The starting design was a helical minibinder of 91 residues, set with its first two helices against an AcrR family transcriptional regulator from Actinomycetes. All structures and effects on binding described here were computed, not measured in a laboratory.

Target sequence: MPRVGLTRDRVVEEAAAMVAELGLAQLTLAGLAGRLGVKQPSLYKHIASIAELRRGVAILALDDLGGTLLRAAAGRSGADAVVGMSRAYRDWALENPALYEASQLMPTAGDDEHEAATLAVVETVANVLAAYGLDGDDSVDAIRAFRSMLHGFVTFEAMGSFAMSADVNRSFERMVHGFTIALAQWKTPS

Starting binder sequence: GDAELARQMRELKIEFTQVQKEYEAWDEKKAAEARALLAAGGKDDEAKEKLFGAEQEVDALIQELAYLMQTSNDPDEIREALRKVREAMAR

In silico complex, binder last:
Amino acid sequence: MPRVGLTRDRVVEEAAAMVAELGLAQLTLAGLAGRLGVKQPSLYKHIASIAELRRGVAILALDDLGGTLLRAAAGRSGADAVVGMSRAYRDWALENPALYEASQLMPTAGDDEHEAATLAVVETVANVLAAYGLDGDDSVDAIRAFRSMLHGFVTFEAMGSFAMSADVNRSFERMVHGFTIALAQWKTPS
Amino acid sequence: GDAELARQMRELKIEFTQVQKEYEAWDEKKAAEARALLAAGGKDDEAKEKLFGAEQEVDALIQELAYLMQTSNDPDEIREALRKVREAMAR
């Protein structure tokens, strides 16, 4: 078998796989070296620290989430795009709980690549919400509401917090439907 | 009672977050030491073994701590894991 050399992309991809299996907090450089079948010094050519590795995983997670949202909104507009994007967000978070946690890591100041990955997700959402005539602060408020609504729901769902017998899927759909009604009235709150 | 256990687990989660920050700082220092040893083209195999051995020990302990944070309902078990990580980093 031909030997495949290490690249930064391969290192970060294996780290993401390790996170998906074990959780973000269990990611270590020594553990990753073991998974890659390399000696730990080889990793330092590509990754300076565990913090940089976690950042790389966060960027991959944001790219995957962002692509998922973009595909869900494609060919849709208005409430249909919001509903489709909301369902895709929830499905992705449920299928990828550890990567979802990584996607929520805060960029450090001056980290242009991590900031850009975060902004790309925000822009996808903003473009969908633009169909409601939102711009400026109205758009920012709607994006914050959208993210908070979905983050709260998926976080509680992942924790097993929804113990009452009511159908969780129905609760989700009602929450999103209510948000689309609110968006239609966003500029003139009552 | 149950209220006291919940309080202890909340305190331990806060402490776990702090230990993770300490671990990141420790890791940065060890990575800098590793790069210096490797750049020197070093013949000091004992220094390399000690450094990477320390990293392997700490990394195994932080993994066990993270595992227990997800799975254990025993605050004393978690406190012991926290202590082990900190002691290993201090060496």

Along binder helix 1, Phe16 rested on target Ala25, Glu24 formed a salt bridge with target Arg54, and Tyr23 and Asp27 met target Ile50. Binder Ala31 and Ala34 lay against target Tyr44, and binder Arg35 reached the backbone of target Ala48. Helix 2 ran from Phe52 and Glu55, also beside target Tyr44, through Asp59 at target Thr28 and Ala30, to Gln63 and Ala66 at target Gln26. Each trial mutated the running best, which at first was this design.

Trial 1 changed binder Ala3 to Glu, Gln56 to Asp and Glu80 to Lys. Only Gln56, on helix 2, had reached the target, grazing its Ala30 and Gln40. The predicted change in binding was a large decrease. The variant could not be placed reliably on the target. A new negative charge at the interface may have been costly, but the three mutations could not be judged separately.

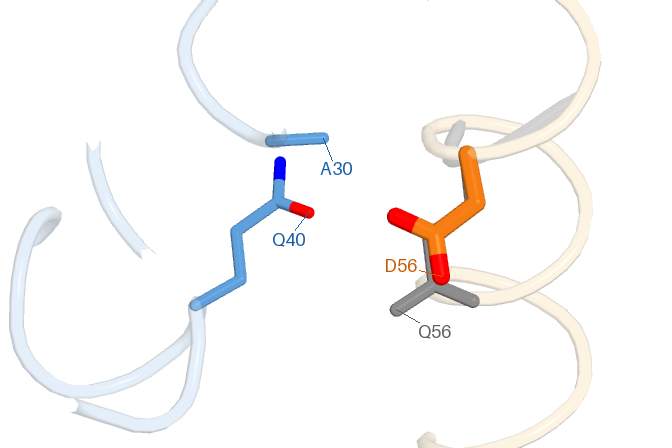
Gln56 to Asp, overlaid on the earlier pose, with the old side chain gray, the new one orange, and target Ala30 and Gln40 blue. Here and below, any dashes link polar atoms that lie close in one sampled model; the text follows the consensus of the predictions, so the two can differ.

Trial 2 changed Glu24 to Val on binder helix 1, where the glutamate had paired with target Arg54. The mutation appeared highly detrimental to modelled binding. No dependable arrangement of the complex emerged. Valine is short and uncharged, and also favors helices less than glutamate, so the loss of the salt bridge probably went uncompensated.

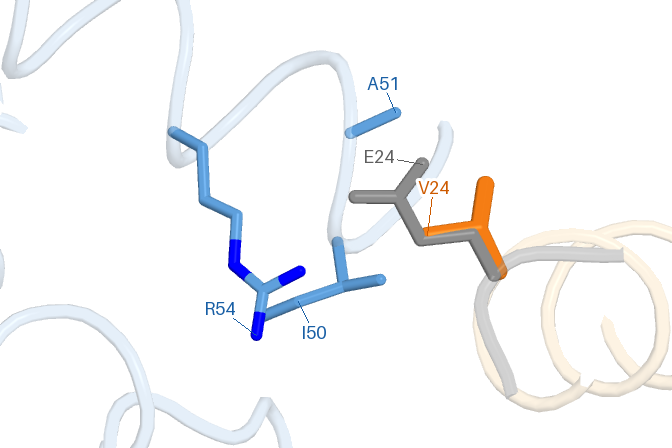
Glu24 to Val, overlaid on the earlier pose near target Ile50, Ala51 and Arg54.

Trial 3 changed Ala66 to Gln on binder helix 2, replacing a methyl group that lay against target Ala25 and Gln26. The variant was expected to bind much more weakly than the running best. Its position on the target was uncertain. Alanine lets helices approach closely, and glutamine probably needed more room than this spot offered.

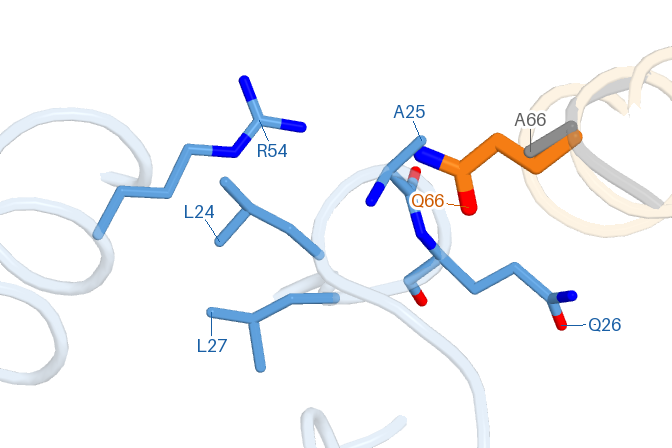
Ala66 to Gln, overlaid on the earlier pose beside target Ala25 and Gln26.

Trial 4 changed binder Tyr23 to Glu, Glu24 to Lys and Gln63 to Lys. The old residues had contacted target Ile50, Arg54 and Gln26, respectively. Predicted binding fell steeply, and no trustworthy complex was obtained. Facing an arginine with lysine invites repulsion, and removing the tyrosine ring gives up hydrophobic contact, though neither effect was isolated here.

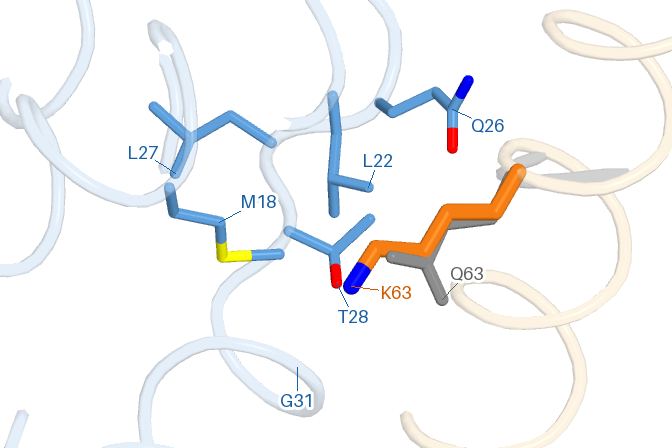
Gln63 to Lys, overlaid on the earlier pose near target Leu22, Gln26 and Thr28.

Trial 5 changed binder Phe16 to Met, Gln20 to Val and Tyr67 to His. Phe16 had covered target Ala25, while Gln20 had only brushed target Ala25 and Arg54, and Tyr67 had skimmed target Gln26. Together the mutations appeared very harmful to predicted binding. The model found no convincing placement. Trading a flat ring for flexible methionine may have loosened the packing, but either other mutation could have been responsible.

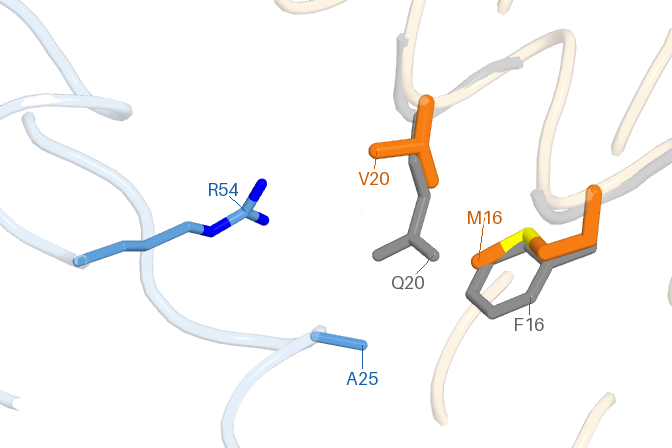
Phe16 to Met and Gln20 to Val, overlaid on the earlier pose by target Ala25 and Arg54.

Trial 6 changed Asp59 to Phe on binder helix 2. The aspartate had nestled against target Thr28 and Ala30 and hydrogen-bonded to the latter's backbone. Far weaker binding than the running best was predicted, with no reliable bound structure. A small carboxylate suits an exposed backbone amide near the start of a helix. Phenylalanine cannot make that bond and probably crowded the site as well.

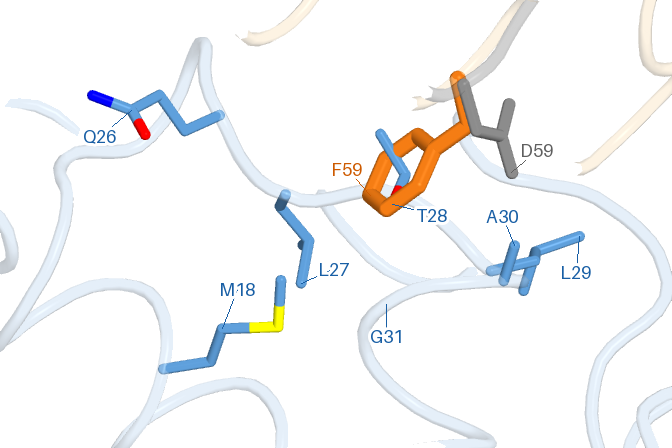
Asp59 to Phe, overlaid on the earlier pose near target Thr28, Leu29 and Ala30.

Trial 7 changed Arg35 to Tyr on binder helix 1, where arginine had hydrogen-bonded to the backbone of Ala48 in a target loop. The computed effect was a large decrease in binding. The new contacts could not be established. A rigid tyrosine ring presumably could not present a donor to the backbone carbonyl as the long, flexible arginine had.

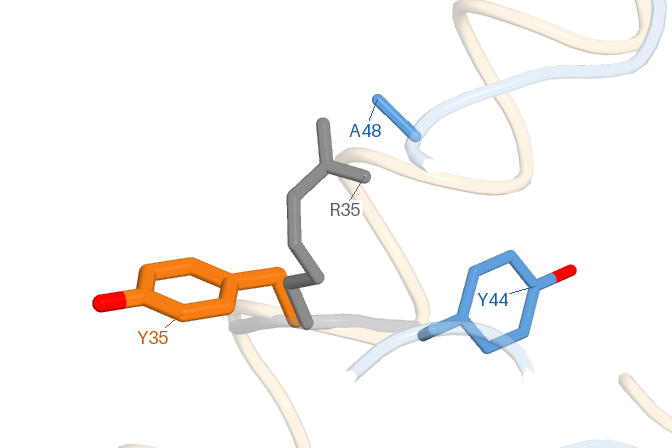
Arg35 to Tyr, overlaid on the earlier pose beside target Tyr44 and Ala48.

Trial 8 changed Gln20 to Leu on binder helix 1, at a position in only faint contact with target Ala25 and Arg54. Leucine appeared strongly detrimental to predicted binding, and the binder's placement became doubtful. Such light contacts did not explain so large an effect, although a branched nonpolar group may have fitted poorly beside the arginine.

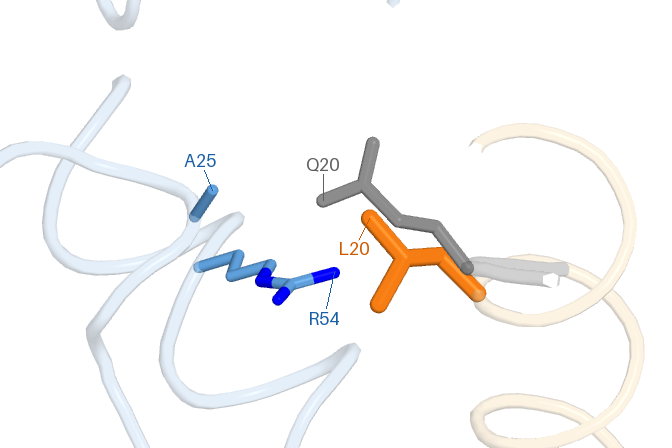
Gln20 to Leu, with target Ala25 and Arg54.

Trial 9 changed Ala31 to Ser on binder helix 1, where alanine had leaned on target Tyr44. The variant was expected to bind much more strongly than the running best. Serine kept that packing, added a hydrogen bond to the tyrosine and touched target Ser49. Nearby, binder Glu28 gained a hydrogen bond to target Ser49, and binder Arg35 settled against target Tyr44. The hydroxyl likely supplied a polar partner while staying small enough for a close fit. This mutation was carried forward.

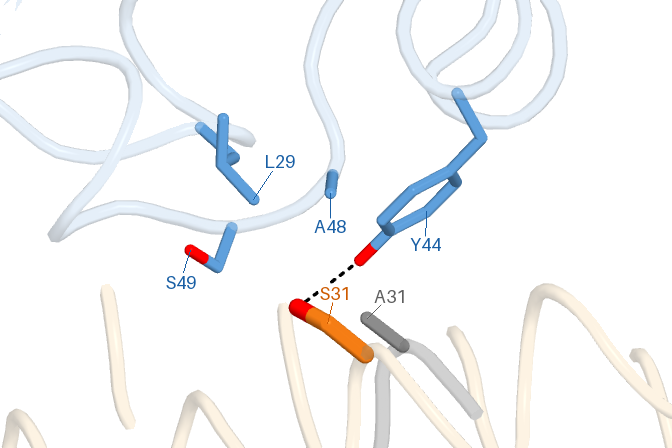
Ala31 to Ser, with target Leu29, Tyr44, Ala48 and Ser49.

Trial 10 changed binder Met9 to Leu, Ser31 to Ala and Tyr67 to Arg. Met9 had no lasting target contact, Ser31 had engaged target Tyr44 and Ser49, and Tyr67 had grazed target Gln26. Predicted binding decreased sharply. Leu9 and Arg67 resembled their predecessors in contact, but Ala31 kept only the packing against the tyrosine. Binder Glu28 lost its bond to target Ser49, and binder Arg35 and Leu38 came away from target Tyr44. This roughly mirrored trial 9, pointing to the missing hydroxyl as the likely cause.

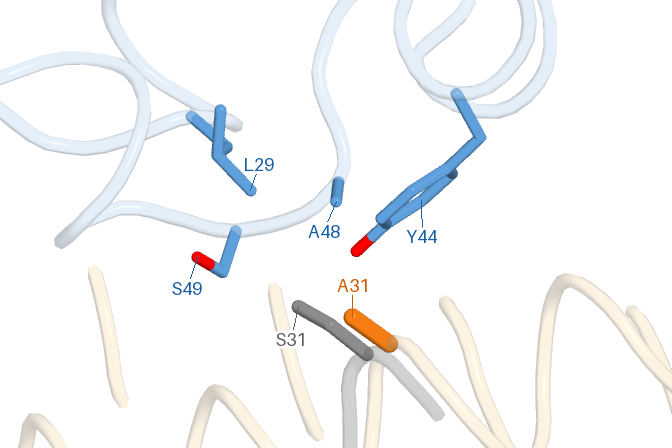
Ser31 to Ala, with target Leu29, Tyr44, Ala48 and Ser49.

Trial 11 changed Asp45 to Glu, Lys48 to Glu and Glu55 to Met, all on binder helix 2. Only Glu55 had made steady contact, through hydrogen bonds to target Gln40 and Tyr44. The set appeared highly beneficial to modelled binding. Met55 merely brushed those same residues, and the two new glutamates stayed clear of the target, so the contacts did not explain the gain. Methionine may have avoided the cost of stripping water from a charge, but no single mutation could be credited. All three joined Ser31 in the running best.

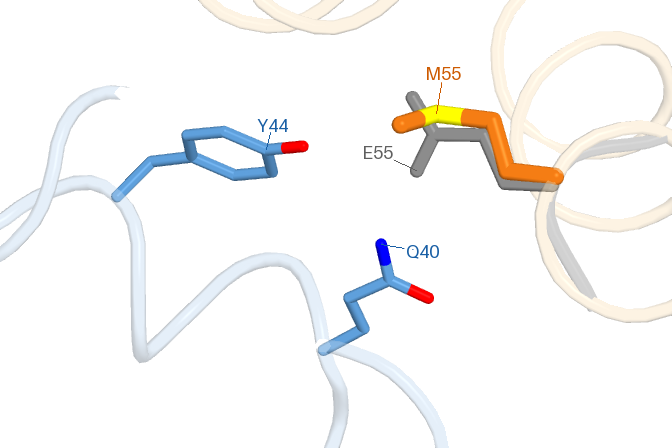
Glu55 to Met, with target Gln40 and Tyr44.

Trial 12 changed binder Arg35 to Ala, Leu38 to Thr and Gln63 to Met. Arg35 had held target Tyr44 and Ala48, Leu38 had covered target Pro41 and Tyr44, and Gln63 had rested on target Gln26. The variant was predicted to bind far less well than the running best, and its bound orientation was unresolved. Shortening two side chains around target Tyr44 plausibly removed both packing and the backbone hydrogen bond, though Met63 may also have contributed.

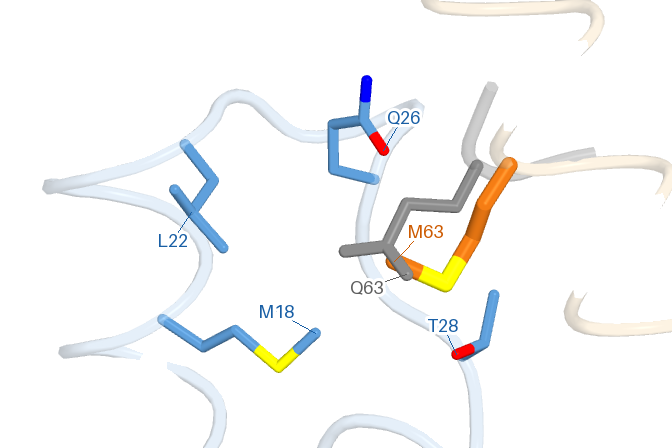
Gln63 to Met, with target Met18, Leu22, Gln26 and Thr28.

Trial 13 changed Ala34 to Glu on binder helix 1, where the methyl group had sat against target Tyr44. The predicted result was a large loss of binding, without a credible docked structure. A longer, charged side chain probably could neither fit nor stay hydrated so close to the ring.

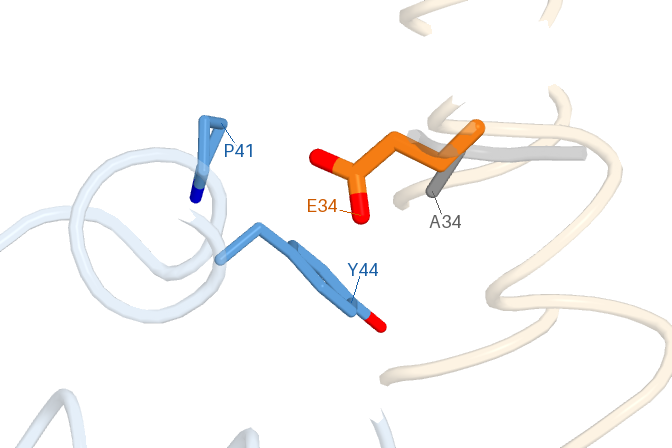
Ala34 to Glu, overlaid on the earlier pose beside target Pro41 and Tyr44.

Trial 14 changed Phe52 to Leu, Asp59 to Glu and Gln70 to Lys along binder helix 2. In the running best, Phe52 spanned target Gln40, Pro41 and Tyr44, Asp59 met target Thr28 and Ala30, and Gln70 hydrogen-bonded to target Gln26 and the backbone of target Leu22. The combination appeared severely detrimental to computed binding. Leu52 reached only the proline, Glu59 kept its backbone bond but lost its packing against target Ala30, and Lys70 made no lasting contact. New hydrogen bonds from binder Gln56 to target Gln40 and from binder Gln63 to target Gln26 evidently did not compensate. Several modest losses may have added up.

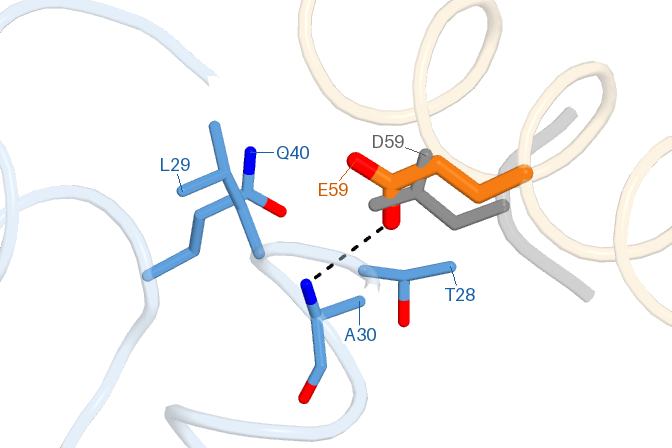
Asp59 to Glu, with target Thr28, Leu29, Ala30 and Gln40.

Trial 15 changed binder Ala66 to Val, at the contact with target Ala25 and Gln26. Weaker binding than the running best was expected. Valine still touched both residues, but binder Gln70 lost its hydrogen bonds, and binder Asp59 bonded to target Thr28 instead of the target Ala30 backbone. Binder Tyr23 also gained contact with target Thr28, and binder Gln63 bonded to the backbone of target Gln26. The extra bulk seemingly shifted helix 2, consistent with the crowding inferred for glutamine.

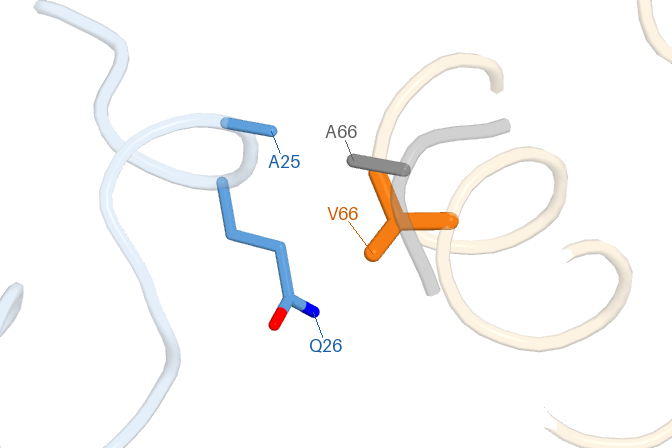
Ala66 to Val, with target Ala25 and Gln26.

Trial 16 changed Met69 to Ala on binder helix 2, where methionine had no persistent target contact. The predicted change in binding was essentially none. Alanine made no contact either, suggesting that this side chain mattered little to the interface. The mutation was not kept.

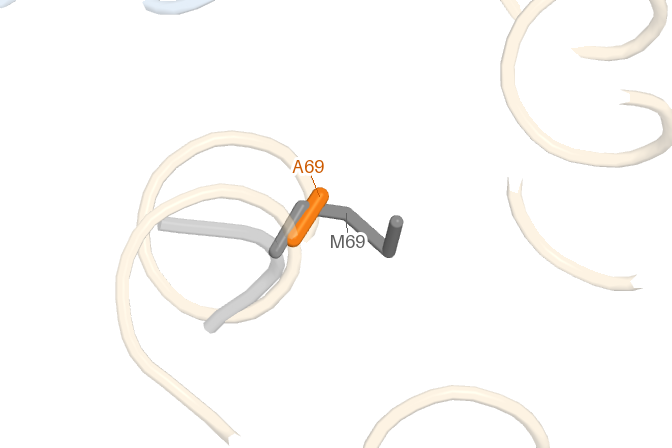
Met69 to Ala, with no target residue close enough to be drawn.

Trial 17 changed binder Gln20 to Met, Glu49 to Lys and Gln56 to Lys. By now Gln20 hydrogen-bonded to target Arg54, while Glu49 lay off the interface and Gln56 skimmed target Ala30 and Gln40. The mutations appeared inconsequential for predicted binding. Met20 lay against target Ala25, Lys49 stayed clear, and Lys56 grazed target Ala30. Binder Ile62 and Gln63 gained packing against target Thr28, and Gln63 bonded to the backbone of target Gln26, while binder Glu24 lost its packing against target Arg54. Gains and losses may have balanced, with unbranched methionine perhaps fitting where leucine had not, although the surrounding design also differed. The running best was retained.

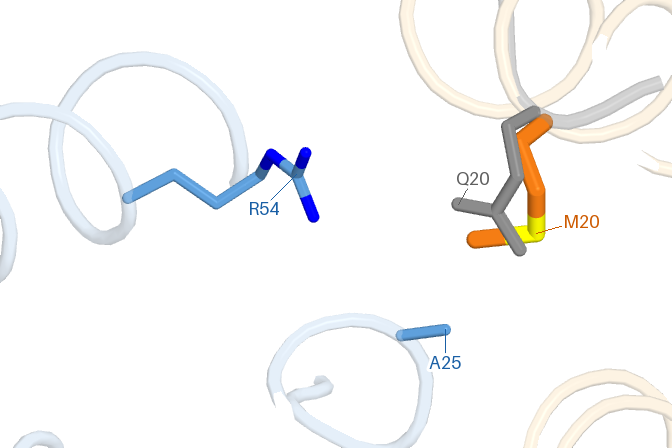
Gln20 to Met, with target Ala25 and Arg54.

The overall best was the design from trial 11, carrying Ala31 to Ser, Asp45 to Glu, Lys48 to Glu and Glu55 to Met. Its interface was modelled with confidence, and its predicted binding was far better than that of the start.

Final binder sequence: GDAELARQMRELKIEFTQVQKEYEAWDEKKSAEARALLAAGGKDEEAEEKLFGAMQEVDALIQELAYLMQTSNDPDEIREALRKVREAMAR

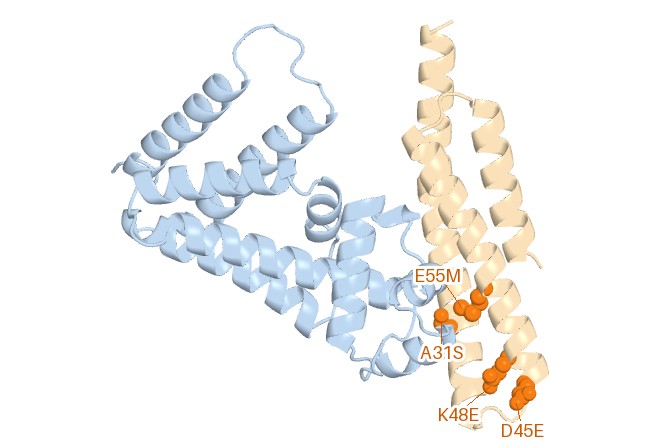
The whole final complex, with the target pale blue, the binder pale orange, and side chains that differ from the start as orange spheres.

The predictions favored a binder that closely surrounded target Tyr44, with a small hydroxyl at position 31, alanine at 34, and arginine at 35 reaching the target's loop backbone. Hydrophobic Leu38 and Phe52 completed this part of the binder, though they were varied only alongside other residues, as was the favored Met55. Elsewhere, the predictions favored an acid at binder position 24 facing target Arg54, aspartate at 59 on the backbone of target Ala30, and alanine at 66 against target Ala25 and Gln26. Binder Phe16 and Tyr23 added aromatic packing, and Gln20, Asp27, Glu28 and Gln70 added hydrogen bonds. The changes to avoid, by these predictions, were larger side chains at binder positions 34, 59 and 66, leucine at 20, and removal of the polar groups at 24, 31 and 35.